Q: What is the target, and where is the site?

A: It is a PA2169 family four-helix-bundle protein from Fulvivirga, possibly one domain of it. The site is a mostly helical surface that mixes hydrophobic side chains with charged and polar ones.

Q: The target sequence is: MTEKIDNIQTLIKINVEANEGYRTAASCVNDGLLSTFLNNNAIKRKEFAAKLMEKAKLKEVKSGLSSDLHKVWMEIKSAPKKFNGKAVLEECEKGEKHALKEYDKVLSGKDFPKDLADILEIQKREIKSNLEEISSLKKEQKEEDANRNRETPVP

The starting design, a 63-residue minibinder, is: MKLSRKERRLRRGARQFRRFIRTVPSAALRREAASNLRRFVRQLLPDASDEEIEEYVERLENQ

The two are predicted to dock like this:
Amino acid sequence: MTEKIDNIQTLIKINVEANEGYRTAASCVNDGLLSTFLNNNAIKRKEFAAKLMEKAKLKEVKSGLSSDLHKVWMEIKSAPKKFNGKAVLEECEKGEKHALKEYDKVLSGKDFPKDLADILEIQKREIKSNLEEISSLKKEQKEEDANRNRETPVP
Amino acid sequence: MKLSRKERRLRRGARQFRRFIRTVPSAALRREAASNLRRFVRQLLPDASDEEIEEYVERLENQ
């Protein structure tokens, strides 16, 4: 029971850090498409954290749970003015990949209650879908940069 | 045949919005997402009126 609670606390922390990371990322961009996507993801990750806290009957995030999570979002949190849209998306991609790895680690435990496992699977699917969208946005950003260099709009 | 940059970005934003609101559980969260979309559309279409933007977002919510 205690080890399972610590695993859920880790996932809660990951989602809290992602909420903060996405909000910081949104402040780094002037592109409305990107800022909308990033702000909406901040909303979703806050909801994920709240859901896990509710199910685990936790009222606050356990302090001192440092992790690799700290490294993922630290670059954008420490120097946000140095980030553009492409760099922001790369940081978000790193964060989502790390989150998926941690969800898989927790789900690999065999003694998990089914209702909690179902919640984690739903959240994991949403994170995976979001990672795919990030990849697509990175591709669009690269194409937009190429089009800008050509300066030849075709009707 | 080929969509303009503005048209492609509008369609992508609309697609992201519709996908997002299908996954959020509350009207408050959907309203926040709609507000985010309205800001994006205003940036993309600066000559559109507030009423035109609101009508556009409402249509997307009902698709």
């Amino acid at each position: 029971m205690t080890e399972k609670i610590d695993n859920i606390q880790t996932l809660i922390k990951i989602n809290v850090e992602a909420n903060e990371g996405y909000r910081t990322a949104a402040s780094c961009v002037n592109d409305g498409l990107l800022s909308t996507f990033l702000n909406n993801n901040a909303i979703k990750r806050k909801e994920f954290a709240a859901k896990l806290m509710e199910k685990a009957k936790l009222k606050e995030v356990k302090s001192g749970l440092s992790s690799d999570l700290h490294k993922v979002w630290m670059e954008i949190k420490s120097a946000p003015k140095k980030f553009n849209g492409k760099a922001v998306l790369e940081e978000c991609e790193k964060g989502e990949k790390h989150a998926l790895k941690e969800y898989d680690k927790v789900l690999s435990g065999k003694d998990f209650p089914k209702d909690l496992a179902d919640i984690l699977e739903i959240q994991k699917r949403e994170i995976k879908s979001n990672l795919e969208e990030i990849s697509s946005l990175k591709k669009e950003q690269k194409e937009e940069d190429a089009n800008r260099n050509r300066e030849t709009p075709v009707p | 045949m080929k969509l303009s940059r503005k048209e492609r970005r509008l369609r992508r934003g609309a697609r992201q919005f519709r996908r997002f609101i299908r996954t959020v559980p509350s009207a408050a969260l959907r309203r926040e997402a709609a507000s985010n979309l309205r800001r994006f559309v205003r940036q993309l279409l600066p000559d559109a009126s507030d009423e035109e933007i609101e009508e556009y977002v409402e249509r997307l919510e009902n698709q």

What are the comparisons based on?

A: Structures and outcomes alike are computed, with each verdict drawn from a predicted interface and none from measurement. Every variant is built on the running best and compared with it.

Q: What happens with binder arginine 39 to tyrosine?

A: Arg39, in the second helix, only grazes target Asn39. The variant is predicted to bind about as well, and is not kept. Tyrosine merely brushes target Gly32 and Ser35, so the position seems peripheral.

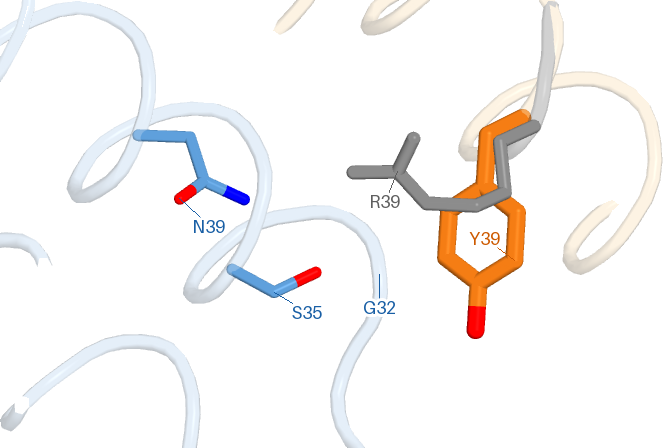
Arginine 39 to tyrosine near target Gly32, Ser35 and Asn39, with the old side chain gray, the new one orange and target residues blue. Here and below, any dashes link polar atoms that lie close in one sampled model; only those that persist from model to model count as bonds in the text.

Q: And binder glutamate 32 to methionine?

A: Glu32, in the same helix, rests against target Ile43. The variant underperforms badly in silico and is dropped. The model cannot place it confidently, so the cause is unclear, though a hydrophobic neighbor is evidently no guarantee that a hydrophobic edit helps.

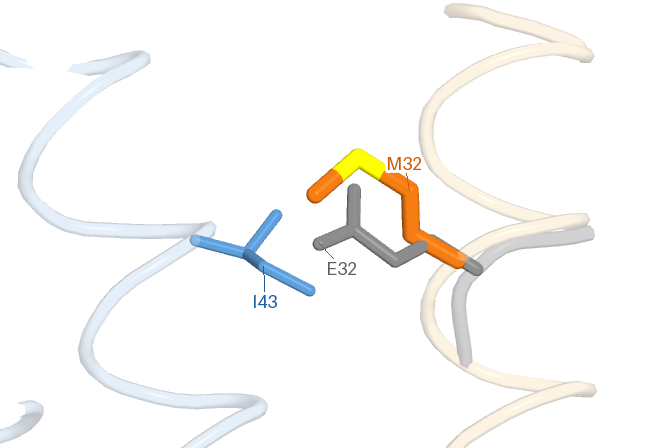
Glutamate 32 to methionine beside target Ile43.

Q: What about binder arginine 9 to lysine with phenylalanine 40 to glutamine?

A: Arg9, in the first helix, forms salt bridges with target Asp31, Glu140 and Glu144 and touches Leu33. Phe40, in the second, covers target Gly32 and Leu33. By the model, the variant is less likely to bind, and it is set aside. No reliable pose emerges, and either edit could be responsible.

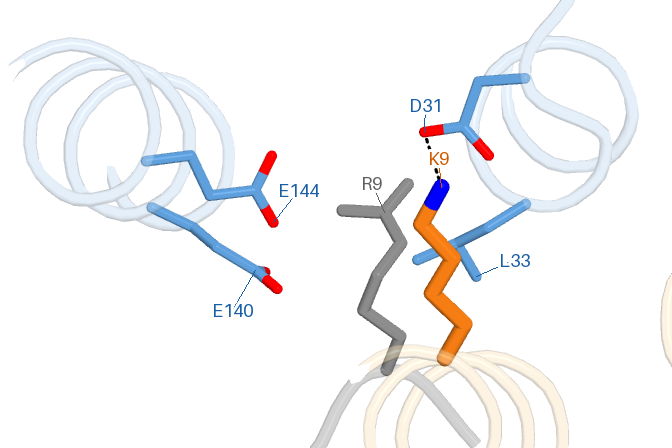
Arginine 9 to lysine with target Asp31, Leu33, Glu140 and Glu144.

Q: How do binder leucine 29 to tyrosine and asparagine 36 to leucine fare together?

A: Both sit in the second helix. Leu29 touches target Ile43, while Asn36 has a backbone hydrogen bond with target Thr36 and another hydrogen bond with Asn40. The pair outperforms the start in silico and becomes the running best. Tyr29 reaches target Glu47 as well as Ile43, and Leu36 lies against Asn39. Binder Thr23 also gains packing on target Lys44 and Phe48. Broader packing may outweigh the lost hydrogen bonds, but the credit cannot be divided.

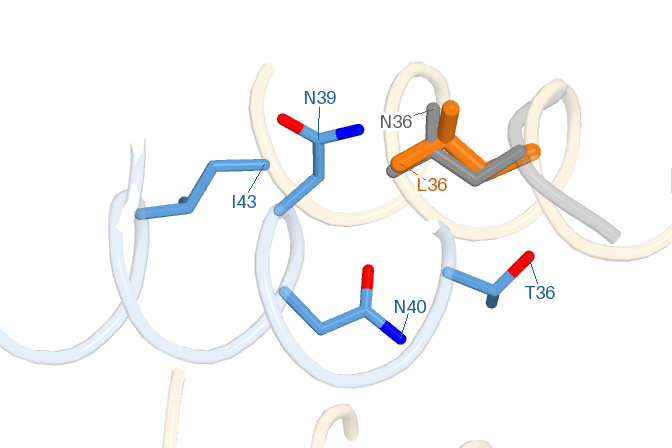
Asparagine 36 to leucine among target Thr36, Asn39, Asn40 and Ile43.

Q: What does binder glutamine 43 to valine do?

A: Gln43, late in the second helix, now only skims target Gly32. Predicted binding is far worse, so glutamine stays. The variant has no trustworthy pose. Valine, branched close to the backbone, may suit this helix poorly.

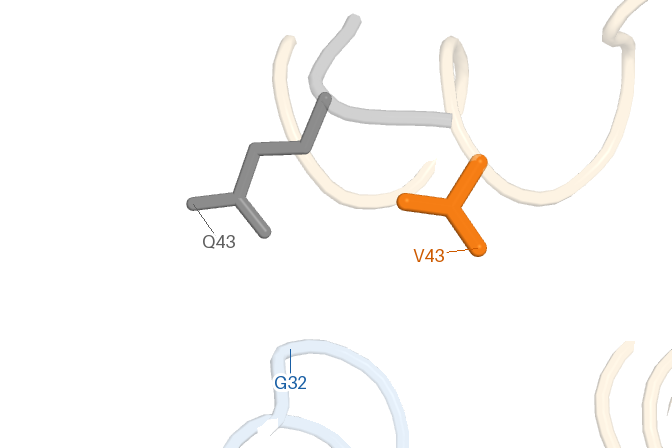
Glutamine 43 to valine near target Gly32, with the variant laid onto the earlier design's pose.

Q: And binder glutamine 16 to phenylalanine?

A: Gln16, in the first helix, touches target Phe37 and hydrogen-bonds to Glu133. This variant is more likely to bind, by the model, and takes over as the running best. The ring contacts target Leu33, Phe37, Glu133 and Leu137. Covering that largely hydrophobic patch probably repays the lost hydrogen bond.

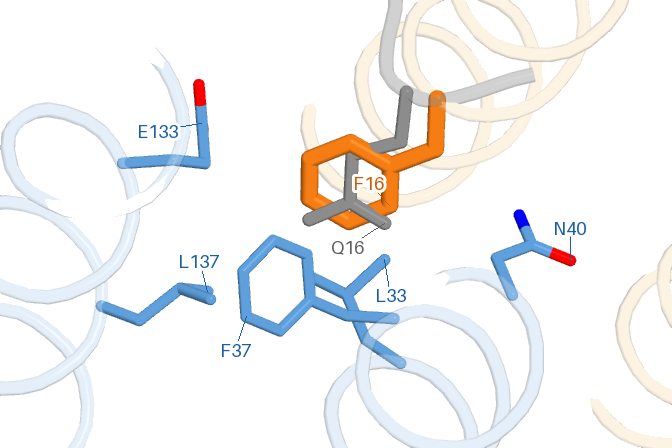
Glutamine 16 to phenylalanine among target Leu33, Phe37, Asn40, Glu133 and Leu137.

Q: What about binder arginine 9 to alanine with glycine 13 to leucine?

A: Arg9 pairs with target Asp31 and Glu144 and leans on Leu33, which Gly13, a helical turn away, hardly reaches. The variant is predicted to bind far worse and is discarded. Ala9 loses the salt bridges, while Leu13 meets target Leu33 and Thr36. Lost charge pairing, crowding by leucine, or both could explain it.

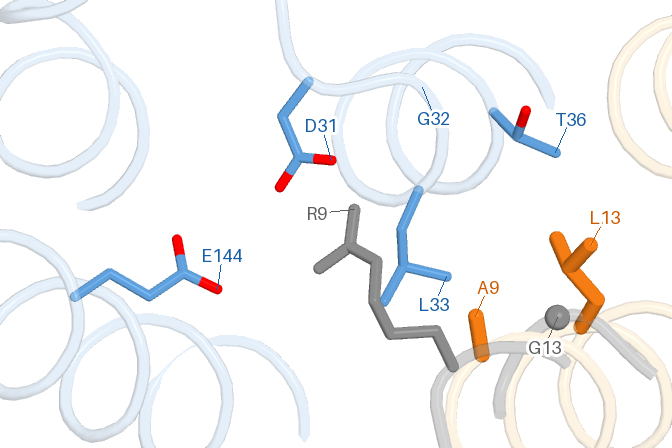
Arginine 9 to alanine and glycine 13 to leucine with target Asp31, Gly32, Leu33, Thr36 and Glu144.

Q: How about binder arginine 12 to lysine with valine 24 to threonine?

A: Arg12, in the first helix, bridges to target Glu133 and Glu140, hydrogen-bonds to Ser136 and touches Leu33 and Leu137. Val24, in the loop between the helices, lies against target Lys44 and Glu47. The variant holds level in silico, leaving the running best unchanged. Lys12 retains target Leu33 and Glu140, Thr24 hydrogen-bonds to target Lys44, and binder Arg15 picks up target Glu133. Gains may offset losses.

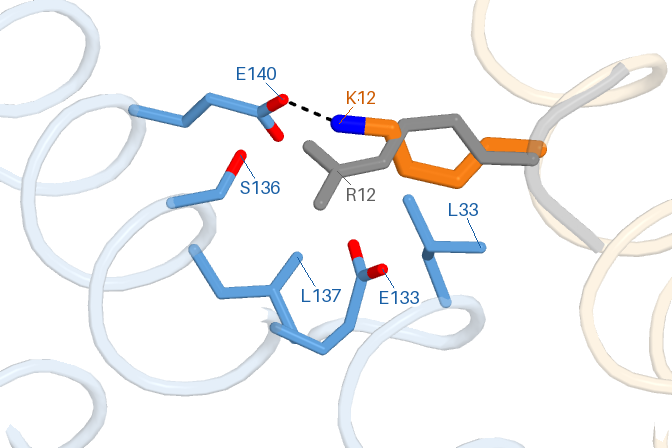
Arginine 12 to lysine with target Leu33, Glu133, Ser136, Leu137 and Glu140.

Q: And binder arginine 12 to lysine with phenylalanine 40 to glutamine?

A: Arg12 starts with those same contacts, and Phe40 sits over target Gly32 and Leu33. The model rates this variant much less likely to bind, so it is dropped. Lys12 touches target Leu33 and Ser136 but has no salt bridge, and Gln40 keeps the ring's neighbors. Since lysine is tolerated in the previous pairing, suspicion falls on a polar glutamine against a nonpolar patch, though neither edit is isolated.

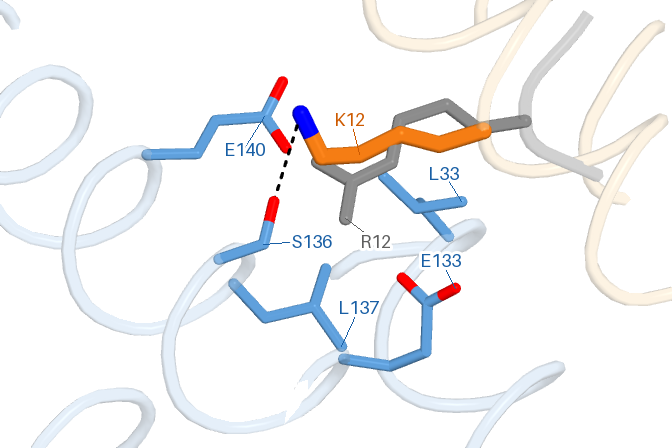
Arginine 12 to lysine, in the variant with Gln40, beside target Leu33, Glu133, Ser136, Leu137 and Glu140.

Q: What comes of binder serine 4 to asparagine?

A: Ser4, just before the first helix, has no lasting contact with the target. Predicted binding is about the same, and serine stays. Asparagine finds no steady partner either, which likely explains the indifference.

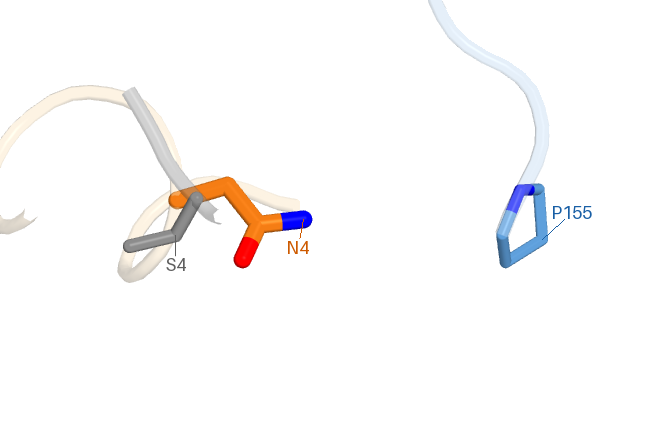
Serine 4 to asparagine, shown with target Pro155.

Q: What about binder glutamine 43 to valine, now that Phe16 is present?

A: Gln43 still just brushes target Gly32. The variant underperforms heavily in silico and is not kept. Valine makes no consistent target contact. So small a contact change does not explain the drop, and an effect on the binder's helix remains a guess.

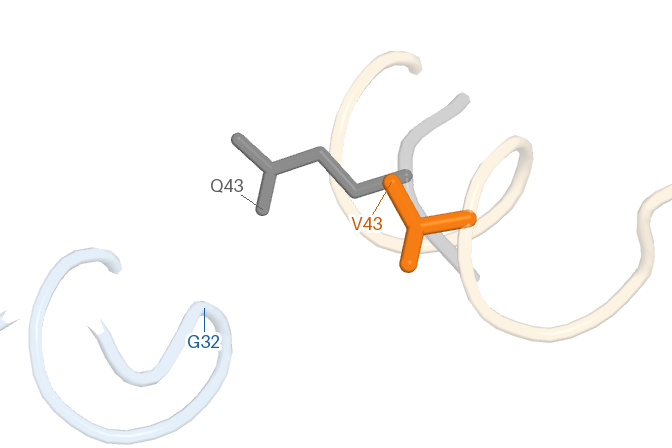
Glutamine 43 to valine near target Gly32.

Q: And binder valine 24 to phenylalanine?

A: Val24 rests on target Lys44 and Glu47. With phenylalanine, the design is far less likely to bind, by the model, and the edit is rejected. There is no dependable pose to inspect, but the ring may be too bulky for this loop position.

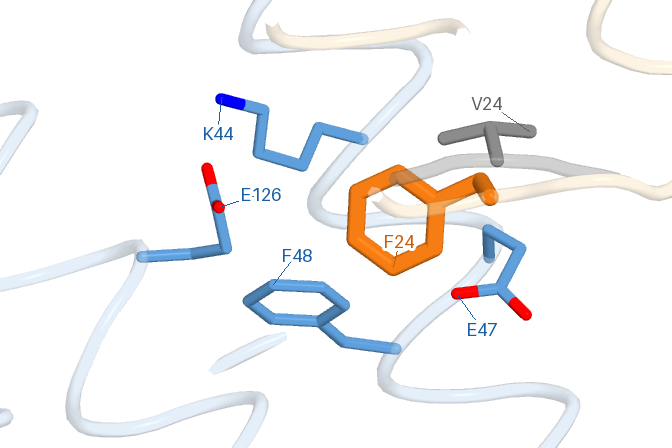
Valine 24 to phenylalanine with target Lys44, Glu47, Phe48 and Glu126.

Q: How does binder arginine 9 to alanine fare with valine 24 to threonine?

A: Arg9 holds target Asp31, Glu144 and Leu33, and Val24 touches target Lys44 and Glu47. The combination is predicted to bind worse, and the running best stands. Ala9 scarcely reaches target Leu33, while Thr24 hydrogen-bonds to target Lys44. The missing salt bridges are the likelier cause, since Thr24 also appears in a variant that holds level.

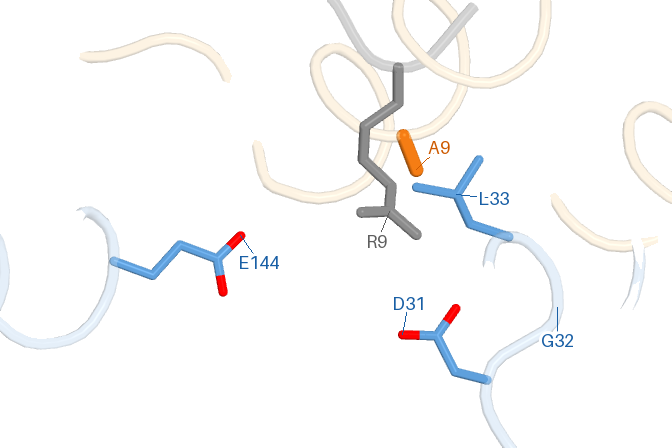
Arginine 9 to alanine with target Asp31, Gly32, Leu33 and Glu144.

Q: What does binder phenylalanine 40 to methionine do?

A: Phe40 lies across target Gly32 and Leu33. The variant underperforms in silico, so phenylalanine remains. Methionine touches the same residues, but binder Thr23 loses its contacts with target Lys44, Phe48 and Glu126. A flat, rigid ring may seat the binder better than a flexible chain, which also fits the glutamine variants.

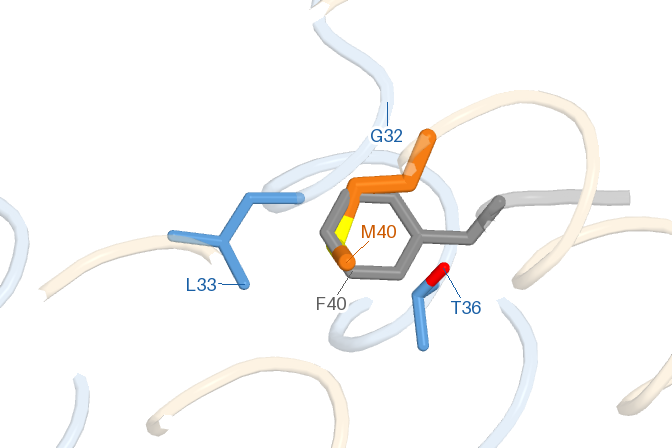
Phenylalanine 40 to methionine with target Gly32, Leu33 and Thr36.

Q: And binder arginine 19 to alanine?

A: Arg19, in the first helix, forms a salt bridge with target Glu126 and a hydrogen bond with Ser129. Predicted binding falls sharply, and the edit is dropped. Alanine has no stable target contact, and binder Phe20, Val24 and Tyr29 each lose some packing. The arginine probably anchors this end of the interface.

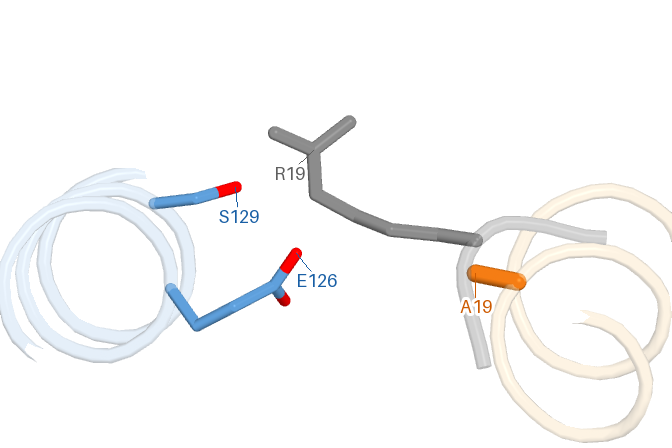
Arginine 19 to alanine with target Glu126 and Ser129.

Q: What about binder tyrosine 29 to glutamine?

A: Tyr29 spreads over target Ile43, Lys46 and Glu47. By the model, the variant is much less likely to bind, so tyrosine stays. Gln29 keeps target Ile43 and hydrogen-bonds to Glu47, but loses Lys46, and packing by binder Phe20 and Thr23 thins. A hydrogen bond seems a poor substitute for the ring's broad surface.

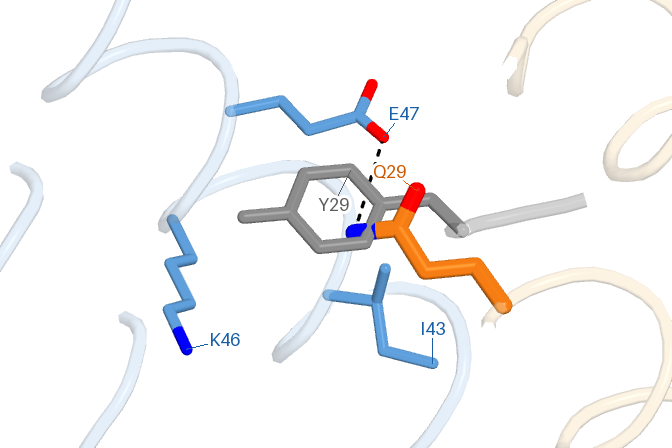
Tyrosine 29 to glutamine with target Ile43, Lys46 and Glu47.

Q: And binder valine 24 to aspartate?

A: Val24 contacts target Lys44 and Glu47 from the loop. The variant outperforms in silico and becomes the running best. Asp24 gives up that packing for a backbone hydrogen bond with target Lys51, while binder Phe16 gains target Thr36 and Asn40 but loses Leu137. A small polar residue may let the loop settle differently. Nearby lysines could favor a negative charge, although Asp24 shows no salt bridge.

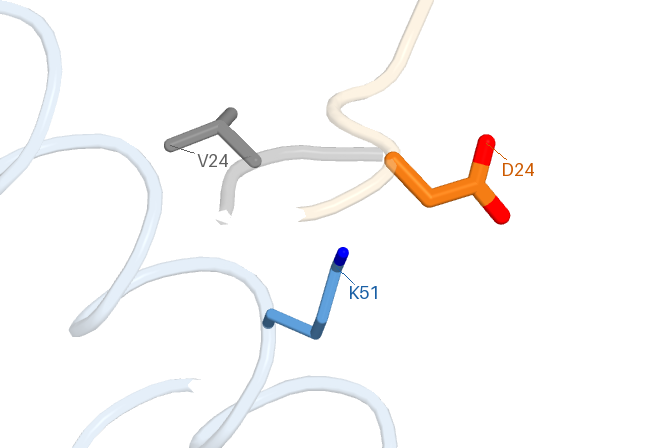
Valine 24 to aspartate near target Lys51, with the old binder laid onto the new pose.

Q: Which design is best overall?

A: That last variant, which carries glutamine 16 to phenylalanine, valine 24 to aspartate, leucine 29 to tyrosine and asparagine 36 to leucine. It is predicted to bind far better than the start, with a confidently modelled interface.

Its sequence is: MKLSRKERRLRRGARFFRRFIRTDPSAAYRREAASLLRRFVRQLLPDASDEEIEEYVERLENQ

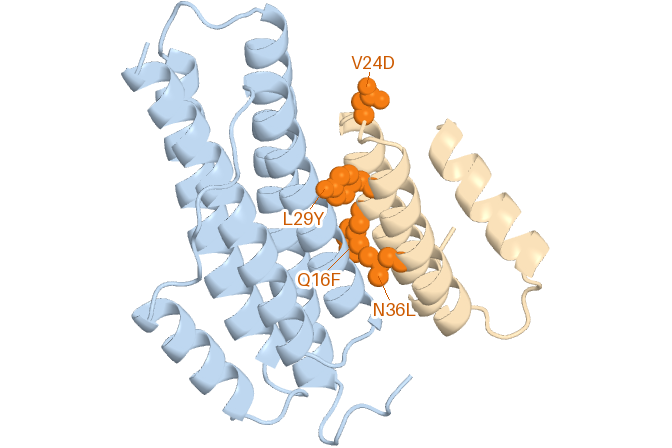
The final complex, with the target pale blue, the binder pale orange and side chains that differ from the start as orange spheres.

Q: What does this target want from a binder?

A: The predictions favor aromatic packing flanked by positive charge. Binder Phe16 and Phe40 cover the patch around target Leu33, and Tyr29 lies along target Lys46, Glu47 and Ala50. Binder Phe20 and Leu36 sit against target Ile43, though neither is tested alone. Binder Arg19 pairs with target Glu126 and Glu133, Arg9 with target Asp31, and Arg12 with target Glu133 and Glu140, where lysine can be tolerated. Binder position 24 suits a small polar residue, with aspartate the best tried.

The predictions argue against shortening binder Arg19 and probably Arg9, replacing the rings at 29 or 40 with flexible chains, or putting a bulky ring at 24. They also favor keeping binder Glu32 over methionine and Gln43 over valine, even though both make little contact with the target.